The target was the ChsH2 rubredoxin-like zinc ribbon domain-containing protein from Haliea.

Target sequence: MMNTPQLDHPLTGPFWEAAARQELQVTWCGRCNHAVWYPRANCPDCGDPLHWRALSGEGLLASWCEVAAGLNPNFPTAYTCALVSPVEAPHIRIVMQLANSPAKKALRCDMPGRVRFIPLQQAAGEPYLAPAFEPYHDADTACDKQLAPG

Starting minibinder: MKLEYGIDENGRKYAIYTSLDGKKVTVYYSKKGFKNEEADILKFAIHLVLQIPYLYKILGDDIDLDKMDAEELEEALIKVKKYFAQ

Backbone model:
């Protein structure tokens, strides 16, 4: 079984090159003026070539999931993934790990947060930087609104 | 393929996807963002198993999960599960 991600693929390599610079990039159609996800050479709607565009990293937690240990052999322990809607392109959804999350019971759909970059380890390969979604913590928002701890 | 739906003690909607070898994925979602629940949950399950680095390796360079219907998504998920079950 091939467990090494294909970081140099012509269609997805630029995504991983940007991630190594801590930058979230997606393919974008200038004619249609929207993101295309997943990466492709040409826009599926109009046929024009797509270009890579950097996004701010701000987004919403559209959904998340808890994945049993060993479902993907590259991840032998259970983990949590996020499905993220970037603010610049709310119609697309990017899968990434959930990072620095609040308590599990506090997670809710449409929580705002930001993309950050974490090293992921491979069983047989070099580590690589990957996007991970960090929901904004209750301390940042709740302290401002509550004016008191707790 | 079998999806089990529920609502947890905090009122959050979830769906459980169980792979052929019994491994579970619990997806927490809202209907606001999921126009066709079954198809959207299948897309999410495929994304979780594949992750972006493997997507084109297993399914081919022309894949666009967002334009696939439920039958195409089910076929893709079967192909992915065979790939990782070996």
């Amino acid at each position: 079984m091939m467990n090494t991600p294909q970081l140099d693929h012509p269609l997805t390599g630029p995504f991983w090159e940007a991630a190594a610079r801590q930058e979230l990039q997606v393919t974008w159609c200038g004619r249609c003026n929207h993101a295309v996800w997943y990466p492709r050479a040409n826009c599926p709607d109009c046929g024009d070539p797509l270009h890579w565009r950097a996004l701010s990293g701000e987004g919403l937690l559209a959904s998340w999931c808890e994945v049993a240990a060993g479902l993907n052999p590259n991840f032998p322990t259970a983990y949590t993934c996020a499905l993220v809607s970037p603010v610049e392109a709310p119609h697309i959804r990017i899968v990434m790990q959930l990072a620095n999350s609040p308590a599990k019971k506090a997670l809710r759909c449409d929580m705002p947060g930001r993309v950050r970059f974490i090293p992921l380890q491979q069983a047989a390969g070099e580590p690589y930087l990957a996007p991970a979604f960090e929901p904004y913590h209750d301390a940042d928002t709740a302290c401002d609104k509550q004016l008191a701890p707790g | 393929m079998k999806l089990e739906y529920g609502i947890d003690e905090n009122g959050r909607k979830y769906a459980i996807y169980t792979s052929l070898d019994g491994k579970k994925v619990t997806v927490y979602y809202s209907k606001k963002g999921f126009k066709n629940e079954e198809a959207d949950i299948l897309k999410f399950a495929i994304h979780l198993v594949l992750q972006i680095p493997y997507l084109y390796k297993i399914l081919g360079d022309d894949i666009d999960l967002d334009k696939m219907d439920a039958e195409e998504l089910e076929e893709a998920l079967i192909k992915v599960k065979k790939y990782f079950a070996q």

Every structure and outcome here was computed, with no binding measurement behind it.

We begin with Tyr54→Gly, in the binder's second helix. The tyrosine rested against target Met2 and hydrogen-bonded to the backbone of Asn3 and Thr4. Predicted binding was about the same, and the starting design was kept. Glycine only grazed Met2, so those bonds to the target's N-terminal loop were probably worth little.

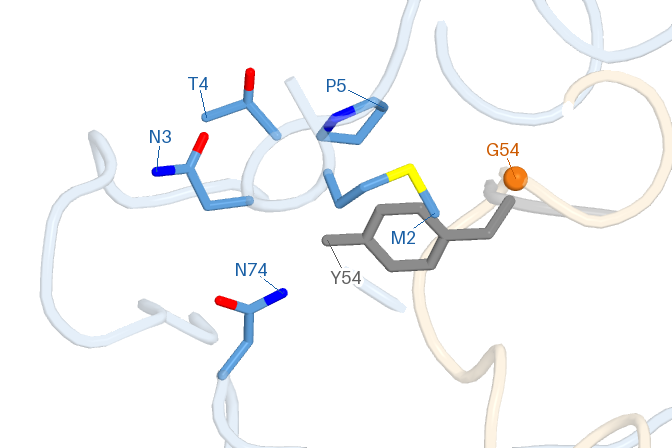
Tyr54→Gly near target Met2, Asn3 and Thr4, with the old side chain gray, the new one orange and target residues blue. Only one of the repeated predictions is pictured each time, with dashes for its possible hydrogen bonds; the text counts only contacts that most of the models share.

Round two paired the loop mutations Ser30→Asn and Asp61→Glu. Ser30 lay against target Cys109, while Asp61 brushed His9 and Leu11. The calculation had no real preference between this variant and the start. Asn30 added a hydrogen bond to target Asp110 and Glu61 settled against Leu11, but contacts lost along the binder's second helix may have offset these gains.

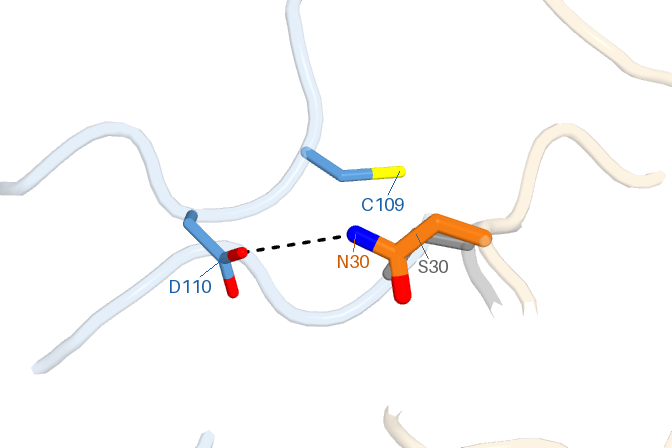
Ser30→Asn beside target Cys109 and Asp110.

In round three, Asp61→Glu came with Lys57→Glu, replacing a second-helix lysine that touched target Met2. The pair was predicted to leave the complex about as stable as before. Glu57 hydrogen-bonded to target Gln6 and Glu61 again met Leu11, apparently an even exchange.

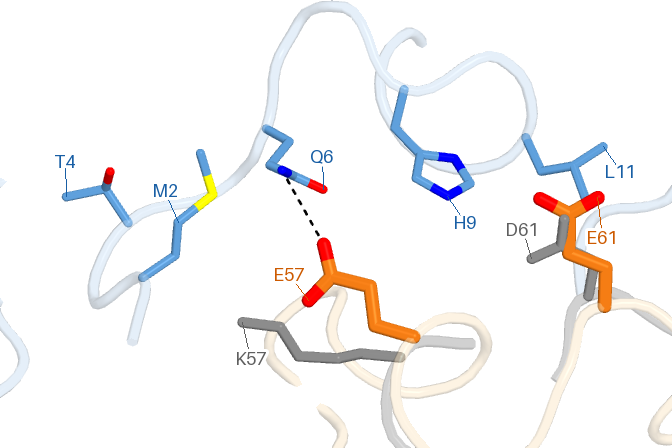
Lys57→Glu and Asp61→Glu with target Met2, Gln6, His9 and Leu11.

Round four made Val25→Asn and Tyr28→Met in the binder's third strand. Val25 nestled among target Cys65, Val67 and Leu71; Tyr28 lay on Trp64 and made backbone hydrogen bonds to it and Ser63. This variant was expected to be a far weaker binder than the start. It could not be placed reliably on the target. A polar amide in a hydrophobic patch was a plausible cause, but neither mutation was tested alone.

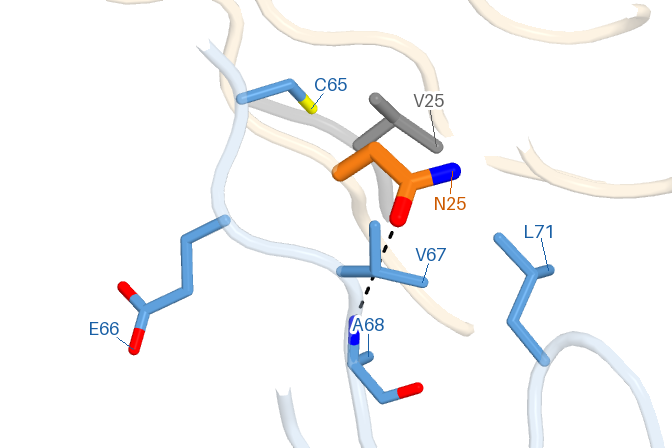
Val25→Asn with target Cys65, Val67 and Leu71.

Round five tried Pro53→Trp in the second helix, where proline touched target Pro5 and Trp16. Predicted affinity hardly moved. The indole lay against target Thr12 and Trp16, suggesting room for a large ring but little reward for it.

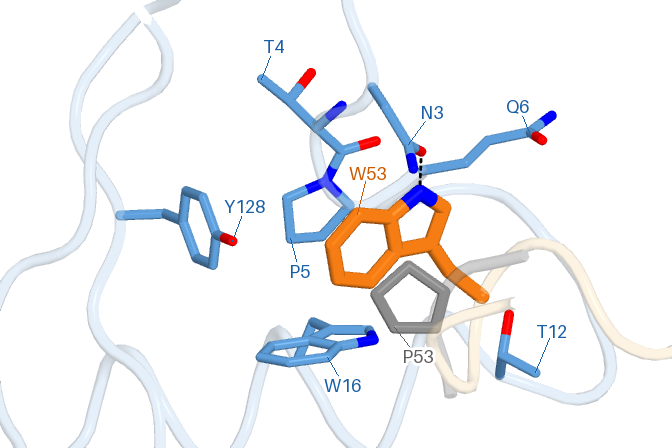
Pro53→Trp near target Pro5, Thr12 and Trp16.

Round six made Tyr28→Glu alone, at the strand position paired with target Trp64. The mutation was predicted to destabilize the complex severely, and no trustworthy bound arrangement emerged. Glutamate removed the ring covering Trp64 and would have put a negative charge near target Glu66, which may have upset the strand pairing.

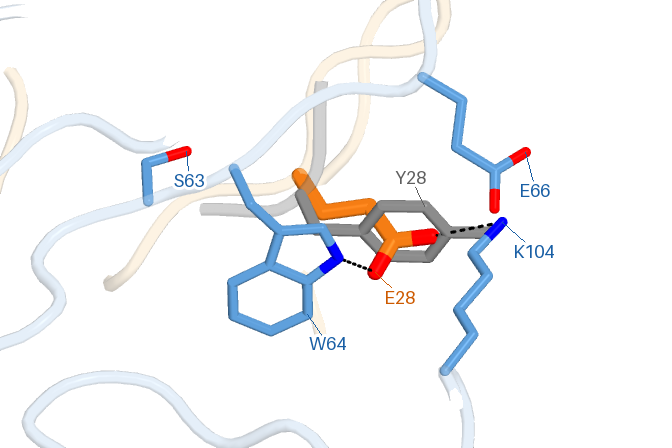
Tyr28→Glu with target Ser63, Trp64, Glu66 and Lys104.

In round seven, Tyr83→Phe removed a hydroxyl from a third-helix residue that scarcely reached target Met2. It was neither favored nor disfavored relative to the start. Phe83 had no persistent target contact, so the hydroxyl seemed dispensable.

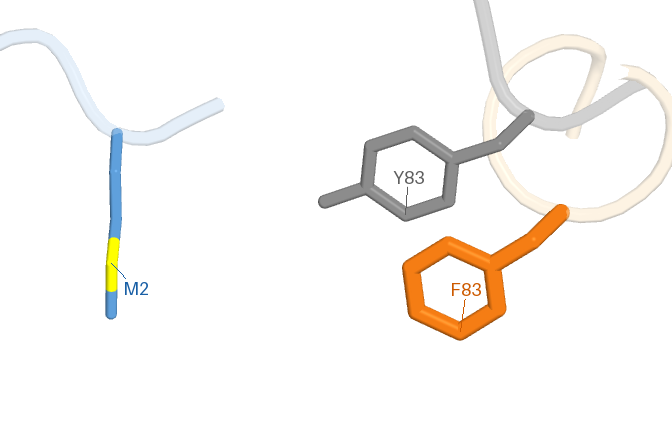
Tyr83→Phe and target Met2.

Round eight combined Tyr83→Phe with Pro53→Phe, at the position facing target Pro5 and Trp16. The variant was expected to bind about as well as the start, which remained the best design so far. Phe53 kept both of proline's partners and Phe83 had no steady one. As with tryptophan, extra aromatic surface at position 53 appeared to add little.

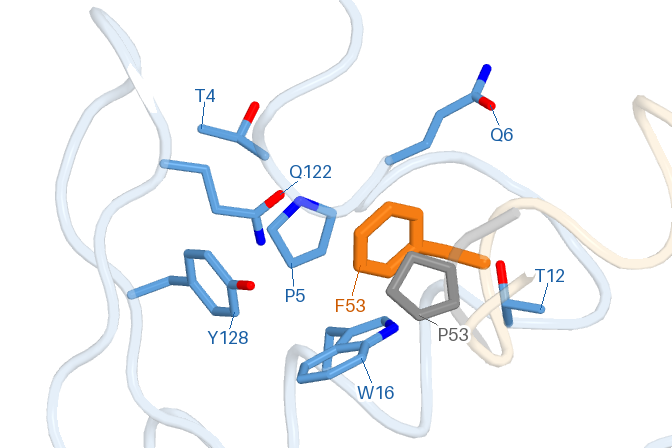
Pro53→Phe near target Pro5 and Trp16.

Round nine brought Gly33→Asn in a loop and His47→Gln in the first helix. Gly33 only skimmed target Arg93; His47 hydrogen-bonded to Tyr38 and leaned on both Tyr38 and Val95. This design was predicted to bind more tightly, and both mutations were carried forward. Asn33 hydrogen-bonded to target Asp110 and the Ala62 backbone, and through its own backbone to Arg93. Gln47 kept only the Val95 contact. The new polar network was the likelier explanation, although the two mutations were never separated.

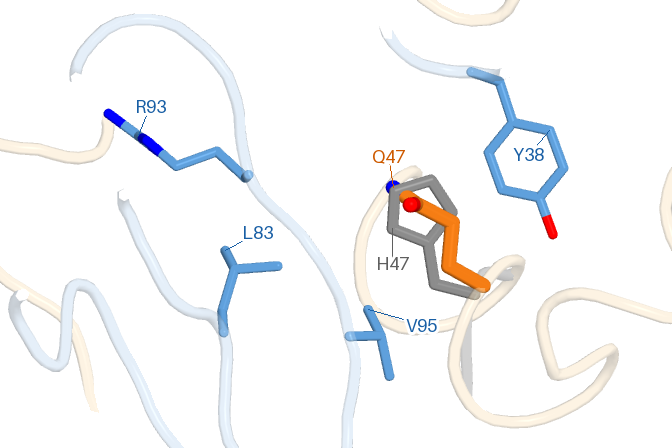
His47→Gln among target Tyr38, Leu83, Arg93 and Val95.

On that background, round ten tested Lys24→Arg and Leu55→Ala. Lys24, in the third strand, paired with the backbone of target Ala68, and Leu55, in the second helix, touched Tyr38. Computed binding was essentially unchanged. Both contacts survived: backbone pairing can accommodate different side chains, and alanine still reached Tyr38.

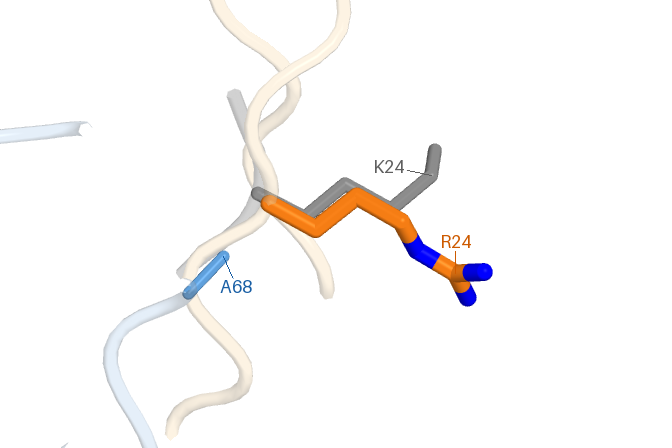
Lys24→Arg beside target Ala68.

Round eleven, Ile52→Gly, removed a second-helix side chain surrounded by target Thr12, Phe15, Trp16, Trp37 and Tyr38. The calculation put it about level with the best design so far, which was retained. Gly52 made just a backbone hydrogen bond to Tyr38. The contacts did not explain why losing so much packing cost so little.

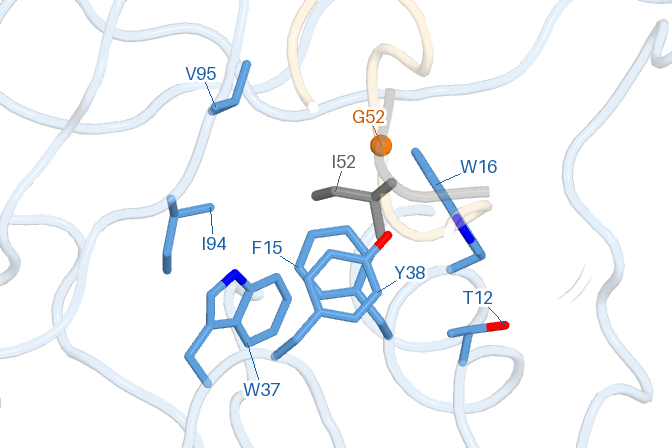
Ile52→Gly among target Thr12, Phe15, Trp16, Trp37 and Tyr38.

Round twelve made Phe34→Ser, at a loop position resting on target Ser63 and Leu83. The result was expected to be a weaker binder. Serine found no lasting partner, and binder Asn33 lost its backbone bond to target Arg93. The ring probably both covered Leu83 and held the loop in place.

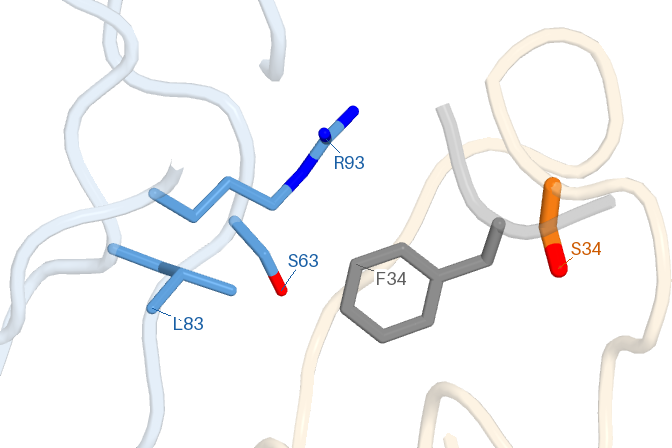
Phe34→Ser with target Ser63, Leu83 and Arg93.

Round thirteen joined Tyr28→Glu, opposite target Trp64, with Asn33→Asp, at the residue linking target Ala62, Arg93 and Asp110. The calculation strongly disfavored the pair. Glu28 still touched Trp64 but lost its backbone pairing with it, and Asp33 retained only a faint contact with Arg93. Aspartate lacks the amide's hydrogen-bond donor and may have been repelled by Asp110, though round six suggested that Glu28 alone could account for the drop.

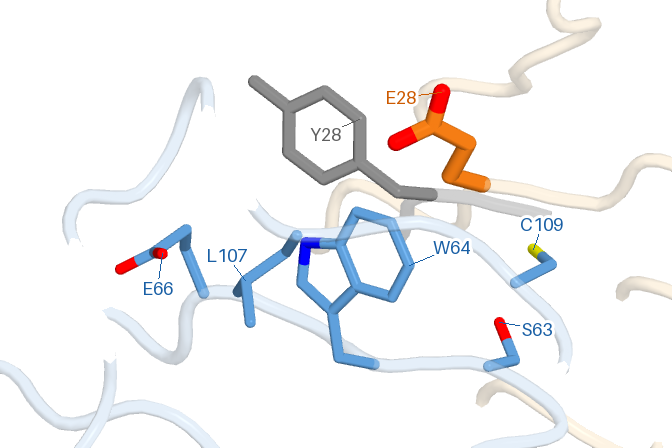
Tyr28→Glu near target Ser63, Trp64, Glu66 and Cys109.

In round fourteen, Leu48→Ala shortened a first-helix side chain lying against target Cys65, Val67 and Cys81. It was predicted to stabilize the complex greatly, and this became the best design so far. Ala48 still touched Cys81 and made a backbone hydrogen bond to target Tyr79. Binder Val25 gained contact with target Val67, and binder Gln51 bonded to target Gln97. Leucine may have been too bulky to let the surrounding surfaces settle together.

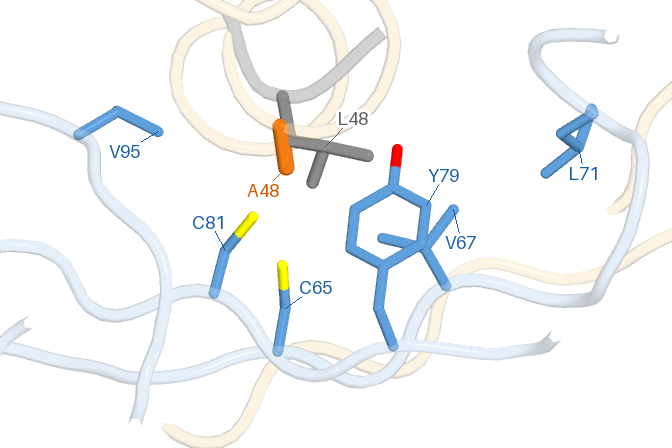
Leu48→Ala among target Cys65, Val67, Tyr79 and Cys81.

With Ala48 in place, round fifteen tried Tyr28→Arg, again replacing the ring on target Trp64. Predicted affinity stayed about the same, and tyrosine was kept. Arginine preserved the backbone bonds to target Ser63 and Trp64 and lay against the indole. An aromatic ring thus seemed optional, pointing to charge or shorter reach as glutamate's problem.

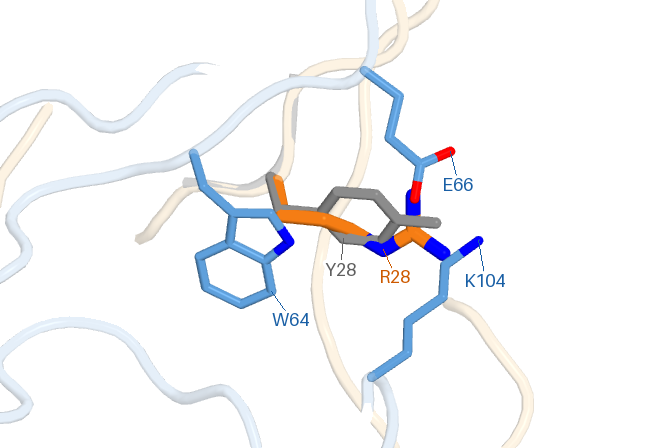
Tyr28→Arg with target Trp64, Glu66 and Lys104.

Round sixteen introduced Leu50→Phe in the first helix, where leucine made only glancing contact with target Asn72. The variant was predicted to bind more weakly. Phenylalanine engaged Asn72 no further, while binder Asp61 and Phe84 lost packing against target His9 and Asn3, respectively. The larger ring may have shifted the binder's helices, but its own target contacts offered no explanation.

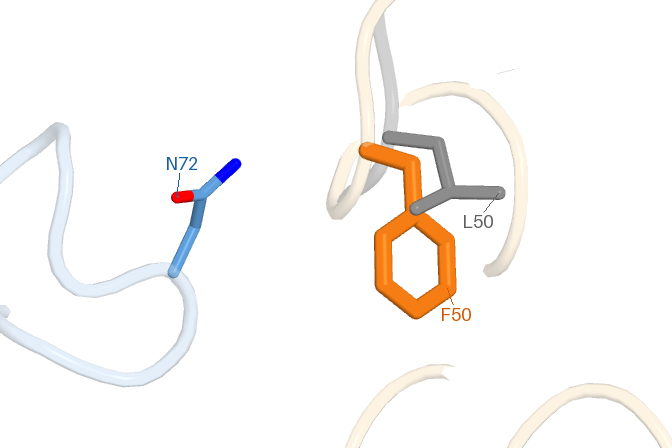
Leu50→Phe beside target Asn72.

Round seventeen tested Asp61→Leu. In the best design so far, this loop aspartate touched and hydrogen-bonded to target His9. The mutation was disfavored by the calculation. Leu61 held no steady contact, and binder Pro53 and Tyr54 lost interactions with the target's N-terminal loop. Since glutamate had been tolerated in earlier pairs, the position probably preferred a polar, perhaps acidic, side chain.

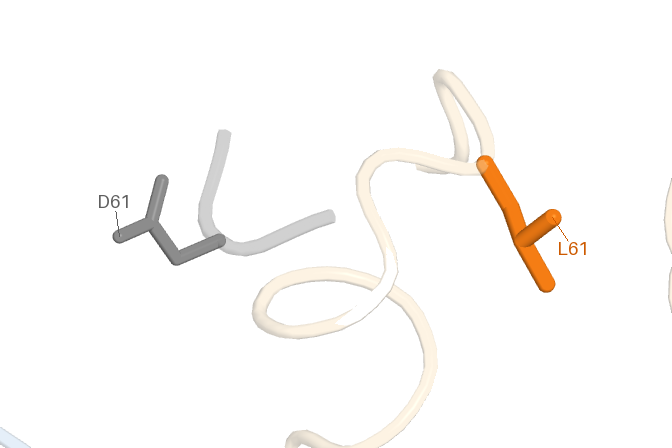
Asp61→Leu, with the old binder laid onto the new pose and no target residue near enough to draw.

The overall best was the design from round fourteen. Carrying Gly33→Asn, His47→Gln and Leu48→Ala, it was expected to be a far stronger binder than the start, and its interface was modelled with confidence.

Final sequence: MKLEYGIDENGRKYAIYTSLDGKKVTVYYSKKNFKNEEADILKFAIQAVLQIPYLYKILGDDIDLDKMDAEELEEALIKVKKYFAQ

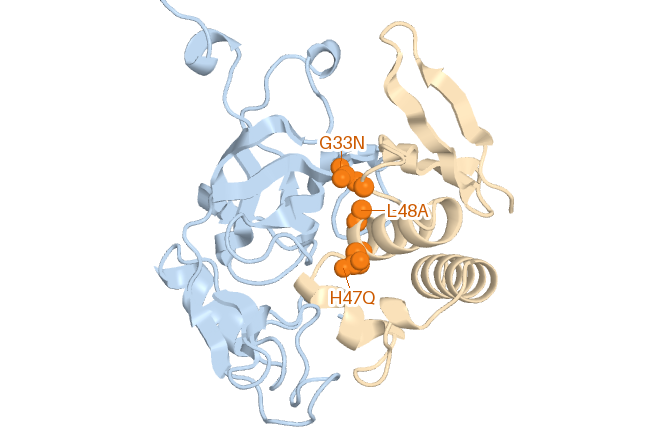
The whole final complex, with the target pale blue, the binder pale orange and the side chains that differ from the start as orange spheres.

So what did this target want? The predictions favored a binder strand, residues 24 to 28, paired with target Trp64 to Ala68. Valine at binder position 25 met a hydrophobic patch, and either tyrosine or arginine at 28 covered Trp64. In the following loop they favored phenylalanine at 34, against target Leu83, and a hydrogen-bonding asparagine at 33, introduced together with glutamine at 47. On the first helix, binder Phe44 packed broadly against the target's strands but was never varied, while small alanine at 48 was much preferred to leucine. An acidic residue suited position 61, near target His9.

Binder positions 52 to 55 and 57 tolerated substantial changes despite their contacts. The predictions argued against glutamate at 28, with or without aspartate at 33, and against asparagine at 25 combined with methionine at 28. Less severely, they disfavored serine at 34, phenylalanine at 50 and leucine at 61.